Engineer: How does a small helical binder cover exposed greasy side chains when acidic groups and polar backbone lie right among them? That is the problem at this site on a phage tail protein from Nitrosomonadales.

The target is: MLTDLVLARITSQVSGLGSTGIAANLAAIKRGTTKFPAVFVVPKNRRGTGNRYMTGVVAQKREVRIQIVMAVRNISGVTGSKAITDIEQLYDLIDGALFGYCPSADHDPMMLESGQMIELRDGECWWVDEYVTAFDRRV

The starting minibinder is: GKEVDLAEEFAEMKELFKERRAFMERVFSRPDGGEMTPEDQEELRELRRRLRRIFKRIREKVEAAS

Here is the predicted structure of the unmutated complex.
């Protein structure tokens, strides 16, 4: 599974992570987050499956999207600025791990499609990147 | 605590990530499988510097609101 390959890449390249895993949505991530910094991989829309009754040789690329959800908590000091520093550092580590990374010999390099800070509250900062890759599958 | 308005920074991030996506598409669509030239490496460094500047402004706004 693409999500397993990406999570394994992240955990092999980035040390000091607390909670990690594969999750279906943000609510599941928050239930599964017990230690910060946290990183979760979320599968997103998939296009072009190999079992859509295609006849003949299958030679199409299949786009696969995933999200990387990152969270930090830093309650030192009186502002959220320490959490901002921490999420920037985590983002940089994830960016370094995934920039140009091919999850398998059959995948294109991962391309970062978007990044967004989704929460900054109570010393916690949450960030989501969305990546896309393509898979050239032959039967 | 005080509310911080980050709408401008988020809009700048959105535009920056569009530029980064375009950069990645140019590099990885080439026949050599995305081997980066020195010019590509400098462009990536500049994209990363721009993001660091946005983070710096966010930190400054958060600190000023404390």
């Amino acid at each position: 599974m693409l999500t397993d390959l990406v999570l394994a890449r992240i955990t092999s390249q980035v040390s000091g992570l607390g909670s990690t895993g594969i999750a279906a949505n943000l609510a599941a991530i928050k239930r599964g987050t017990t230690k910060f910094p946290a990183v979760f991989v979320v599968p997103k829309n998939r296009r072009g499956t190999g079992n859509r009754y295609m006849t003949g040789v299958v030679a199409q690329k299949r786009e696969v999207r995933i999200q990387i959800v990152m969270a930090v908590r830093n309650i030192s000091g009186v502002t959220g600025s320490k959490a901002i520093t921490d999420i920037e550092q985590l983002y940089d580590l994830i960016d370094g791990a995934l920039f140009g990374y091919c999850p398998s010999a059959d995948h294109d390099p991962m391309m970062l499609e978007s990044g967004q800070m989704i929460e900054l509250r109570d010393g916690e900062c949450w960030w989501v990147d969305e990546y896309v890759t393509a898979f050239d599958r032959r039967v | 605590g005080k509310e911080v308005d980050l709408a401008e920074e988020f809009a700048e991030m959105k535009e920056l990530f569009k530029e980064r996506r375009a950069f990645m598409e140019r590099v990885f669509s080439r026949p050599d499988g995305g081997e980066m030239t020195p010019e590509d490496q400098e462009e990536l460094r500049e994209l990363r510097r721009r993001l660091r500047r946005i983070f710096k402004r966010i930190r400054e706004k958060v600190e000023a609101a404390s």

Analyst: Every structure and binding effect here is computed, not measured. Each candidate is compared with the baseline, the best design so far.

Engineer: Evaluate F to Y at binder position 28, where the first helix meets the target's F99, G100 and P109.

Analyst: Predicted affinity increases, so Y28 enters the baseline. The tyrosine keeps only the P109 contact, which leaves the gain unexplained.

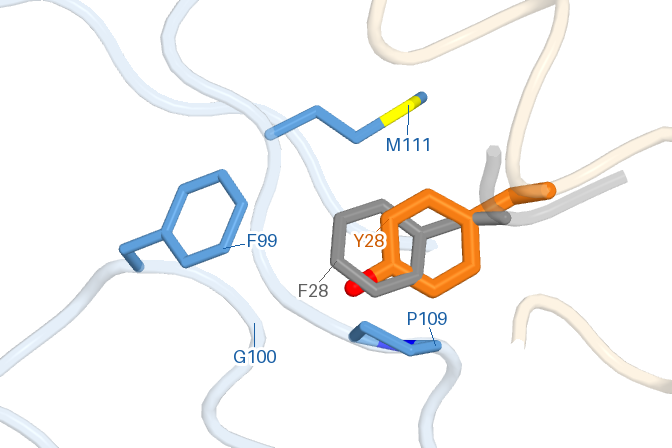
F to Y at position 28 near target F99, G100 and P109, with the old side chain gray, the new orange and the target blue. Here and below, any dashes link polar atoms that lie close in one sampled model; some don't hold up in repeat predictions, and the text doesn't count them.

Engineer: Should F to Y at position 17 with R to Q at position 20 bind worse? F17 lies against target Y91, L112, S114, G115 and W127; R20 touches L112 and pairs with D95.

Analyst: Yes, far worse in the prediction. Y17 hydrogen-bonds to Y91 but leaves W127, while Q20 gives up the salt bridge and meets target F99. Either loss could be responsible.

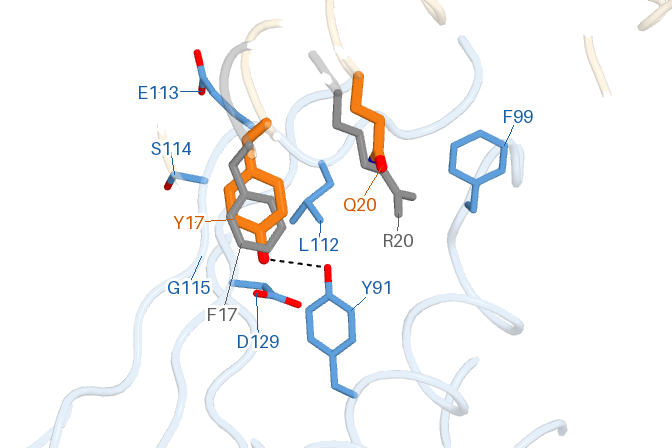
F to Y at position 17 and R to Q at position 20, with target Y91, F99 and L112.

Engineer: What happens with R to I at position 21 and Y to I at position 28? R21 pairs with target E113, close to the like-charged R65, and Y28 touches P109.

Analyst: Predicted affinity falls sharply. I21 rests on target M111, L112 and E113 without a salt bridge, and I28 keeps P109. Rigid, beta-branched isoleucine may fit one of these helical positions poorly.

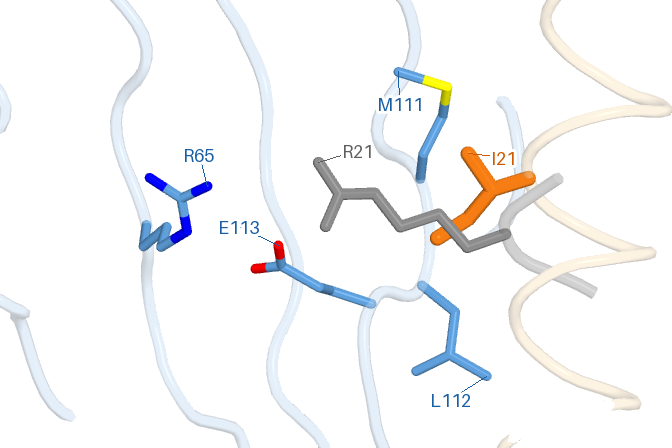
R to I at position 21, with target R65, M111, L112 and E113.

Engineer: Is L to F at position 6 with M to Q at position 24 predicted better? L6, in a loop, has no lasting contact; M24 touches target F99 and M111.

Analyst: Yes, predicted better, and both mutations carry forward. F6 reaches target L120. Q24 keeps methionine's contacts and hydrogen-bonds to the backbone of target M110 and L112. Added burial and satisfied backbone groups could each help.

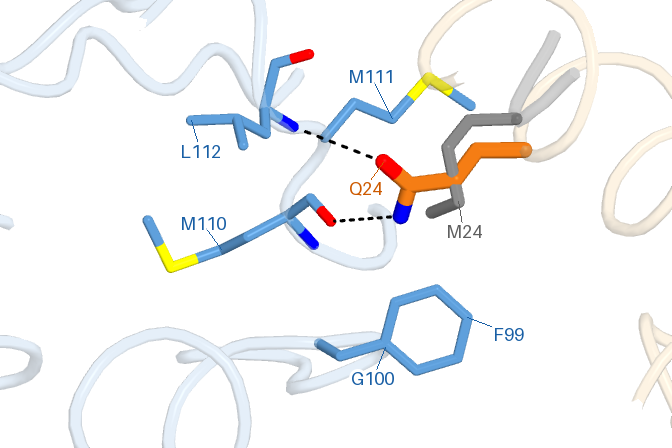
M to Q at position 24, with target F99, M110, M111 and L112.

Engineer: Evaluate Q to Y at position 24, replacing that backbone-bonded amide, with R to F at position 52, which only grazes target E88 from the second helix.

Analyst: Predicted affinity decreases greatly, and no reliable bound arrangement emerges. Tyrosine may be too bulky for glutamine's place, but F52 could also be responsible.

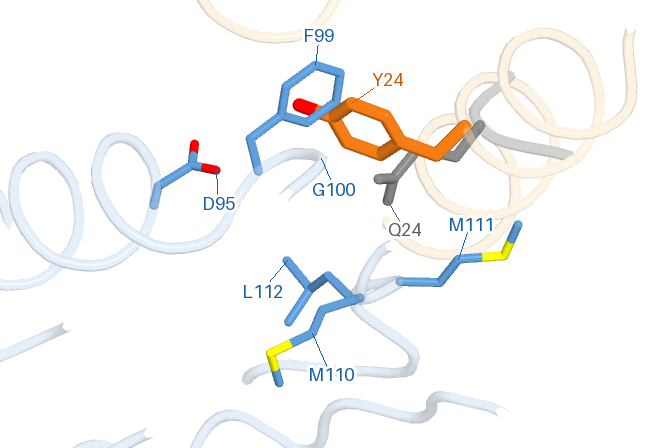
Q to Y at position 24, overlaid on the earlier pose, with target F99, M110, M111 and L112.

Engineer: Should L to T at position 44 bind worse? L44 sits against target F99.

Analyst: Yes, it is predicted worse than the baseline. T44 scarcely reaches F99, and the binder's M36 loses that ring too. Shorter, polar threonine probably leaves it less covered.

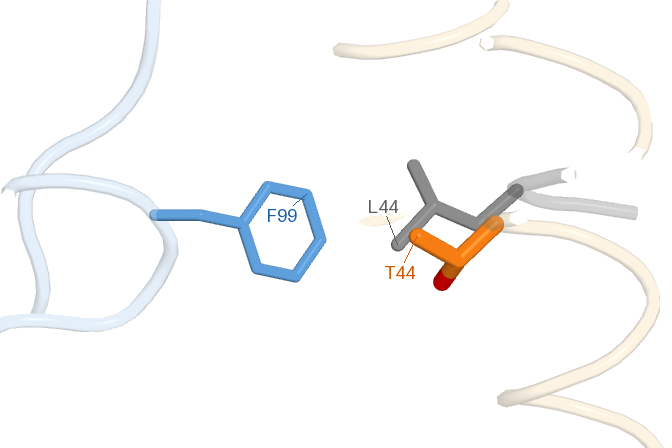
L to T at position 44, with target F99.

Engineer: What happens with F to E at position 55, whose ring lies against target E88 and W127?

Analyst: Predicted affinity falls steeply, with no dependable docking. A carboxylate beside E88 likely brings repulsion, and it replaces nonpolar cover for W127.

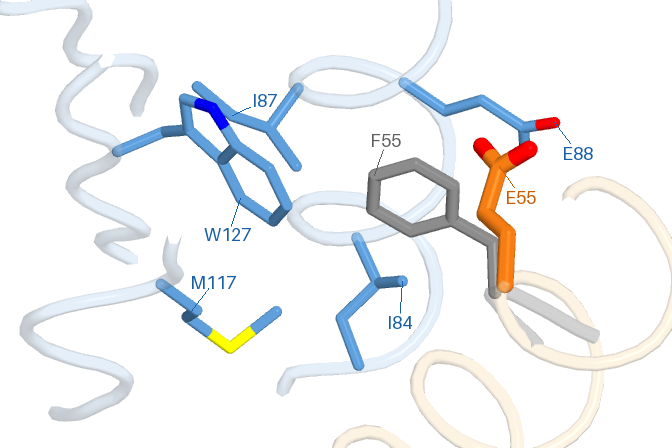
F to E at position 55, overlaid on the earlier pose, with target E88 and W127.

Engineer: Is F to M at both positions 23 and 55 predicted better? F23 now touches target F99, and F55 still meets E88 and W127.

Analyst: No, predicted comparable, so the baseline stays. M23 lets go of the target, while M55 keeps both partners and adds Y91. Position 55 seems to need nonpolar bulk more than a ring.

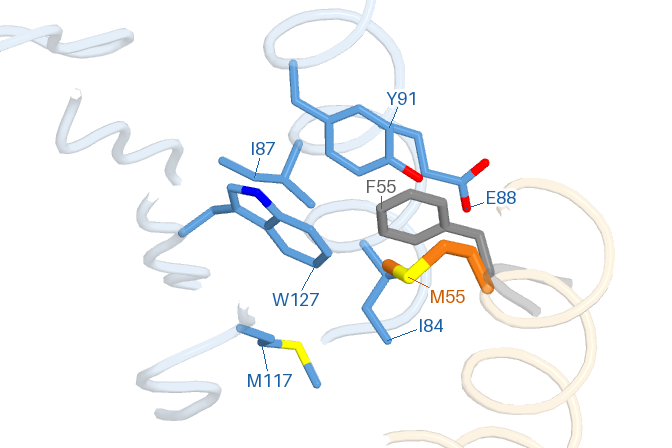
F to M at position 55, with target E88, Y91 and W127.

Engineer: Evaluate F to M at position 23 alone, beside target F99.

Analyst: There is no discernible effect on predicted affinity. M23 again makes no lasting contact, so the F23 contact looks dispensable, perhaps because other binder residues surround F99.

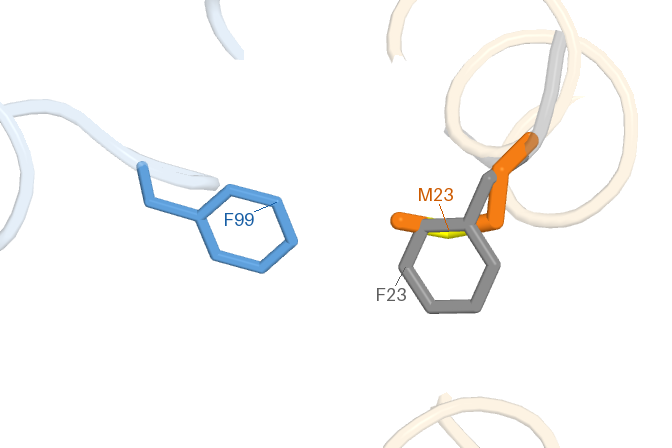
F to M at position 23, with target F99.

Engineer: Should F to W at position 17 bind worse? That ring sits among target Y91, L112, S114, G115 and W127.

Analyst: No, it is expected to match the baseline, which stays. W17 loses W127, keeps the rest and hydrogen-bonds to the G115 backbone. Losing W127 alone therefore seems insufficient to explain the earlier Y17 candidate.

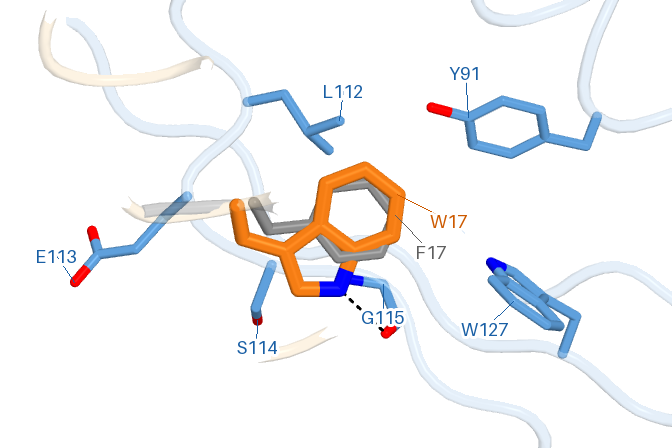
F to W at position 17, with target Y91, L112, G115 and W127.

Engineer: What happens with L to I at position 51, which touches target Y91?

Analyst: Predicted affinity holds steady, and leucine stays. I51 still meets Y91, probably offering similar hydrocarbon surface.

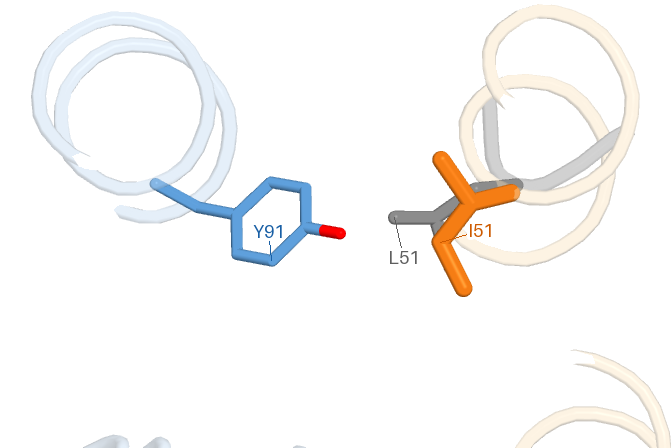
L to I at position 51, with target Y91.

Engineer: Is R to Y at position 21 with Y to M at position 28 predicted better? R21 touches target M111 and pairs with E113. Y28 now meets P109 and M111 and hydrogen-bonds to the G100 backbone.

Analyst: No, predicted comparable, and neither is kept. Y21 retains M111, and M28 lies along target D108, P109 and M111. Neither the salt bridge nor the hydrogen bond appears essential, though the mutations may offset each other.

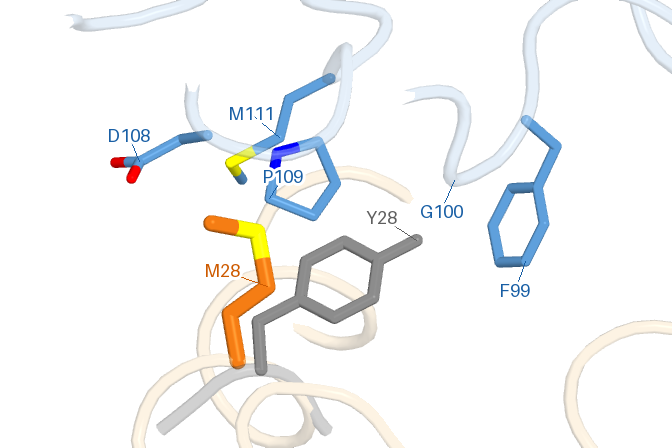
Y to M at position 28, with target D108, P109 and M111.

Engineer: Evaluate E to Q at binder position 63, which touches target V78 and hydrogen-bonds to S81.

Analyst: Predicted affinity is about unchanged, so glutamate stays. Q63 touches S81 without the hydrogen bond, suggesting that bond adds little at this edge.

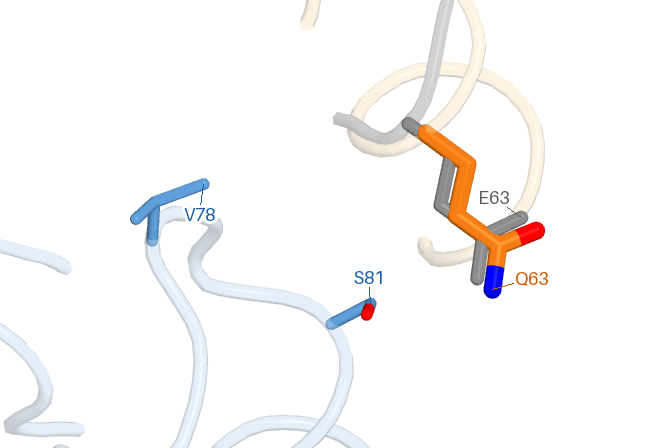
E to Q at position 63, with target V78 and S81.

Engineer: Should L to Y at position 51 with S to R at position 66 bind worse? L51 meets target Y91, and the terminal S66 brushes V78.

Analyst: Yes, predicted much worse. Y51 still meets Y91, R66 finds no stable partner, and the binder's F17, Y28 and I58 lose contacts. Tyrosine may push the helices out of place, though its effect is not isolated.

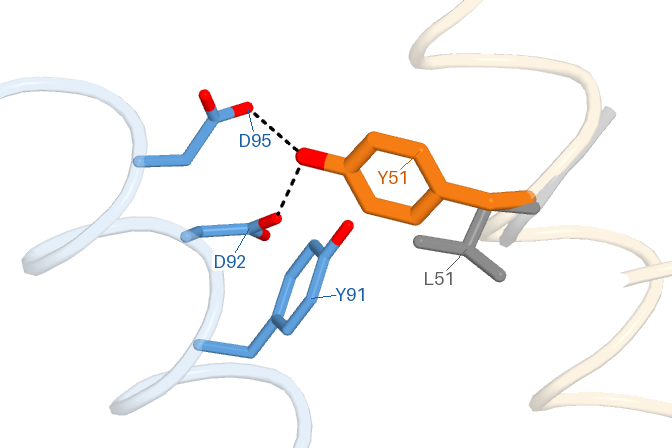
L to Y at position 51, with target Y91, D92 and D95.

Engineer: What happens with F to M at position 6 and M to D at position 36? These loop residues touch target L120 and F99, respectively.

Analyst: Predicted affinity falls a long way, and the binder has no trustworthy placement. Burying a charge against F99 is a plausible cause, but losing the F6 ring may contribute.

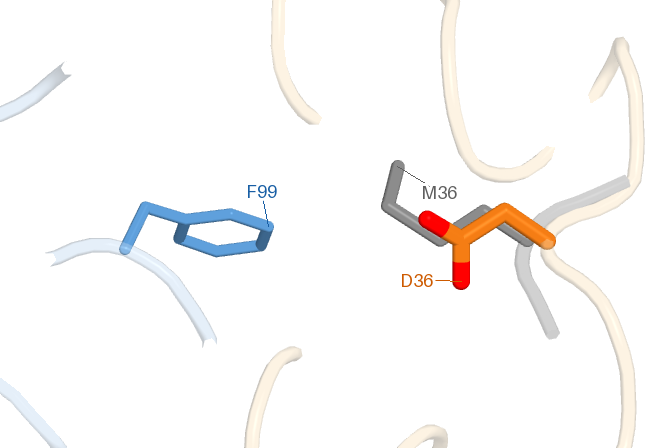
M to D at position 36, overlaid on the earlier pose, with target F99.

Engineer: Is Y to F at position 28 with L to M at position 51 predicted better? Y28 meets target G100, P109 and M111, and L51 meets Y91.

Analyst: Yes, predicted better, and both are kept. F28 lacks the hydrogen bond but covers target F99, G100, P109 and M111, while flexible M51 reaches W127 as well as Y91. Broader nonpolar contact may explain it. Tyrosine wins at position 28 in the starting design, so either context matters or M51 carries this gain.

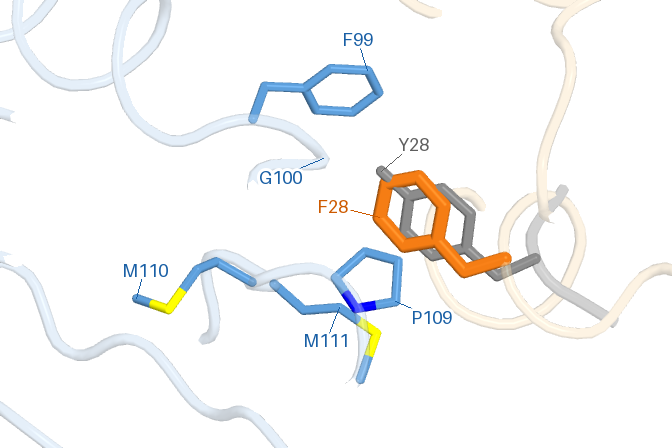
Y to F at position 28, with target F99, G100, P109 and M111.

Engineer: Which design comes out best?

Analyst: That candidate, with a confidently modelled interface and predicted binding far better than the start. Its net mutations are L to F at position 6, M to Q at position 24 and L to M at position 51.

Its sequence is: GKEVDFAEEFAEMKELFKERRAFQERVFSRPDGGEMTPEDQEELRELRRRMRRIFKRIREKVEAAS

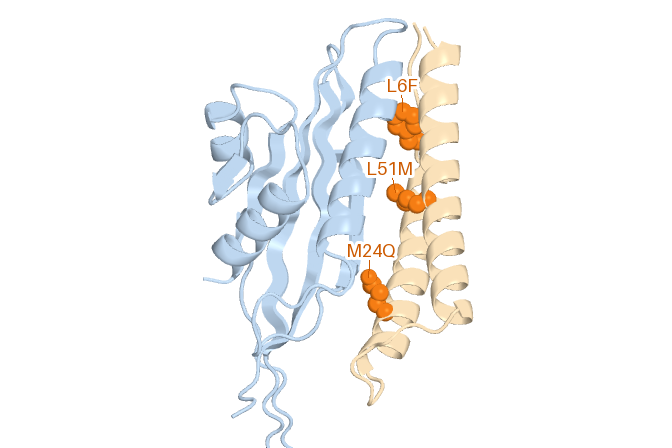
The final complex, target pale blue and binder pale orange, with side chains that differ from the start as orange spheres.

Engineer: What does this target want from a binder?

Analyst: The predictions favor nonpolar cover in two main areas: binder F28, M36 and L44 around target F99, and binder M51 and F55 over target Y91 and W127. They also favor phenylalanine or tryptophan at position 17, along the target's L112 to G115. F6 against target L120 and Q24 bonding to the target's backbone are favored as a pair. Binder R20 and R48 pair with target D95, and R59 with E88, though none is tested alone. Binder positions 23 and 63 tolerate modest changes.

Avoid an acid at position 55 and a short polar side chain at position 44. On weaker evidence from paired mutations, be wary of aspartate at 36, tyrosine at 17, 24 or 51, glutamine at 20, and isoleucine at 21 or 28.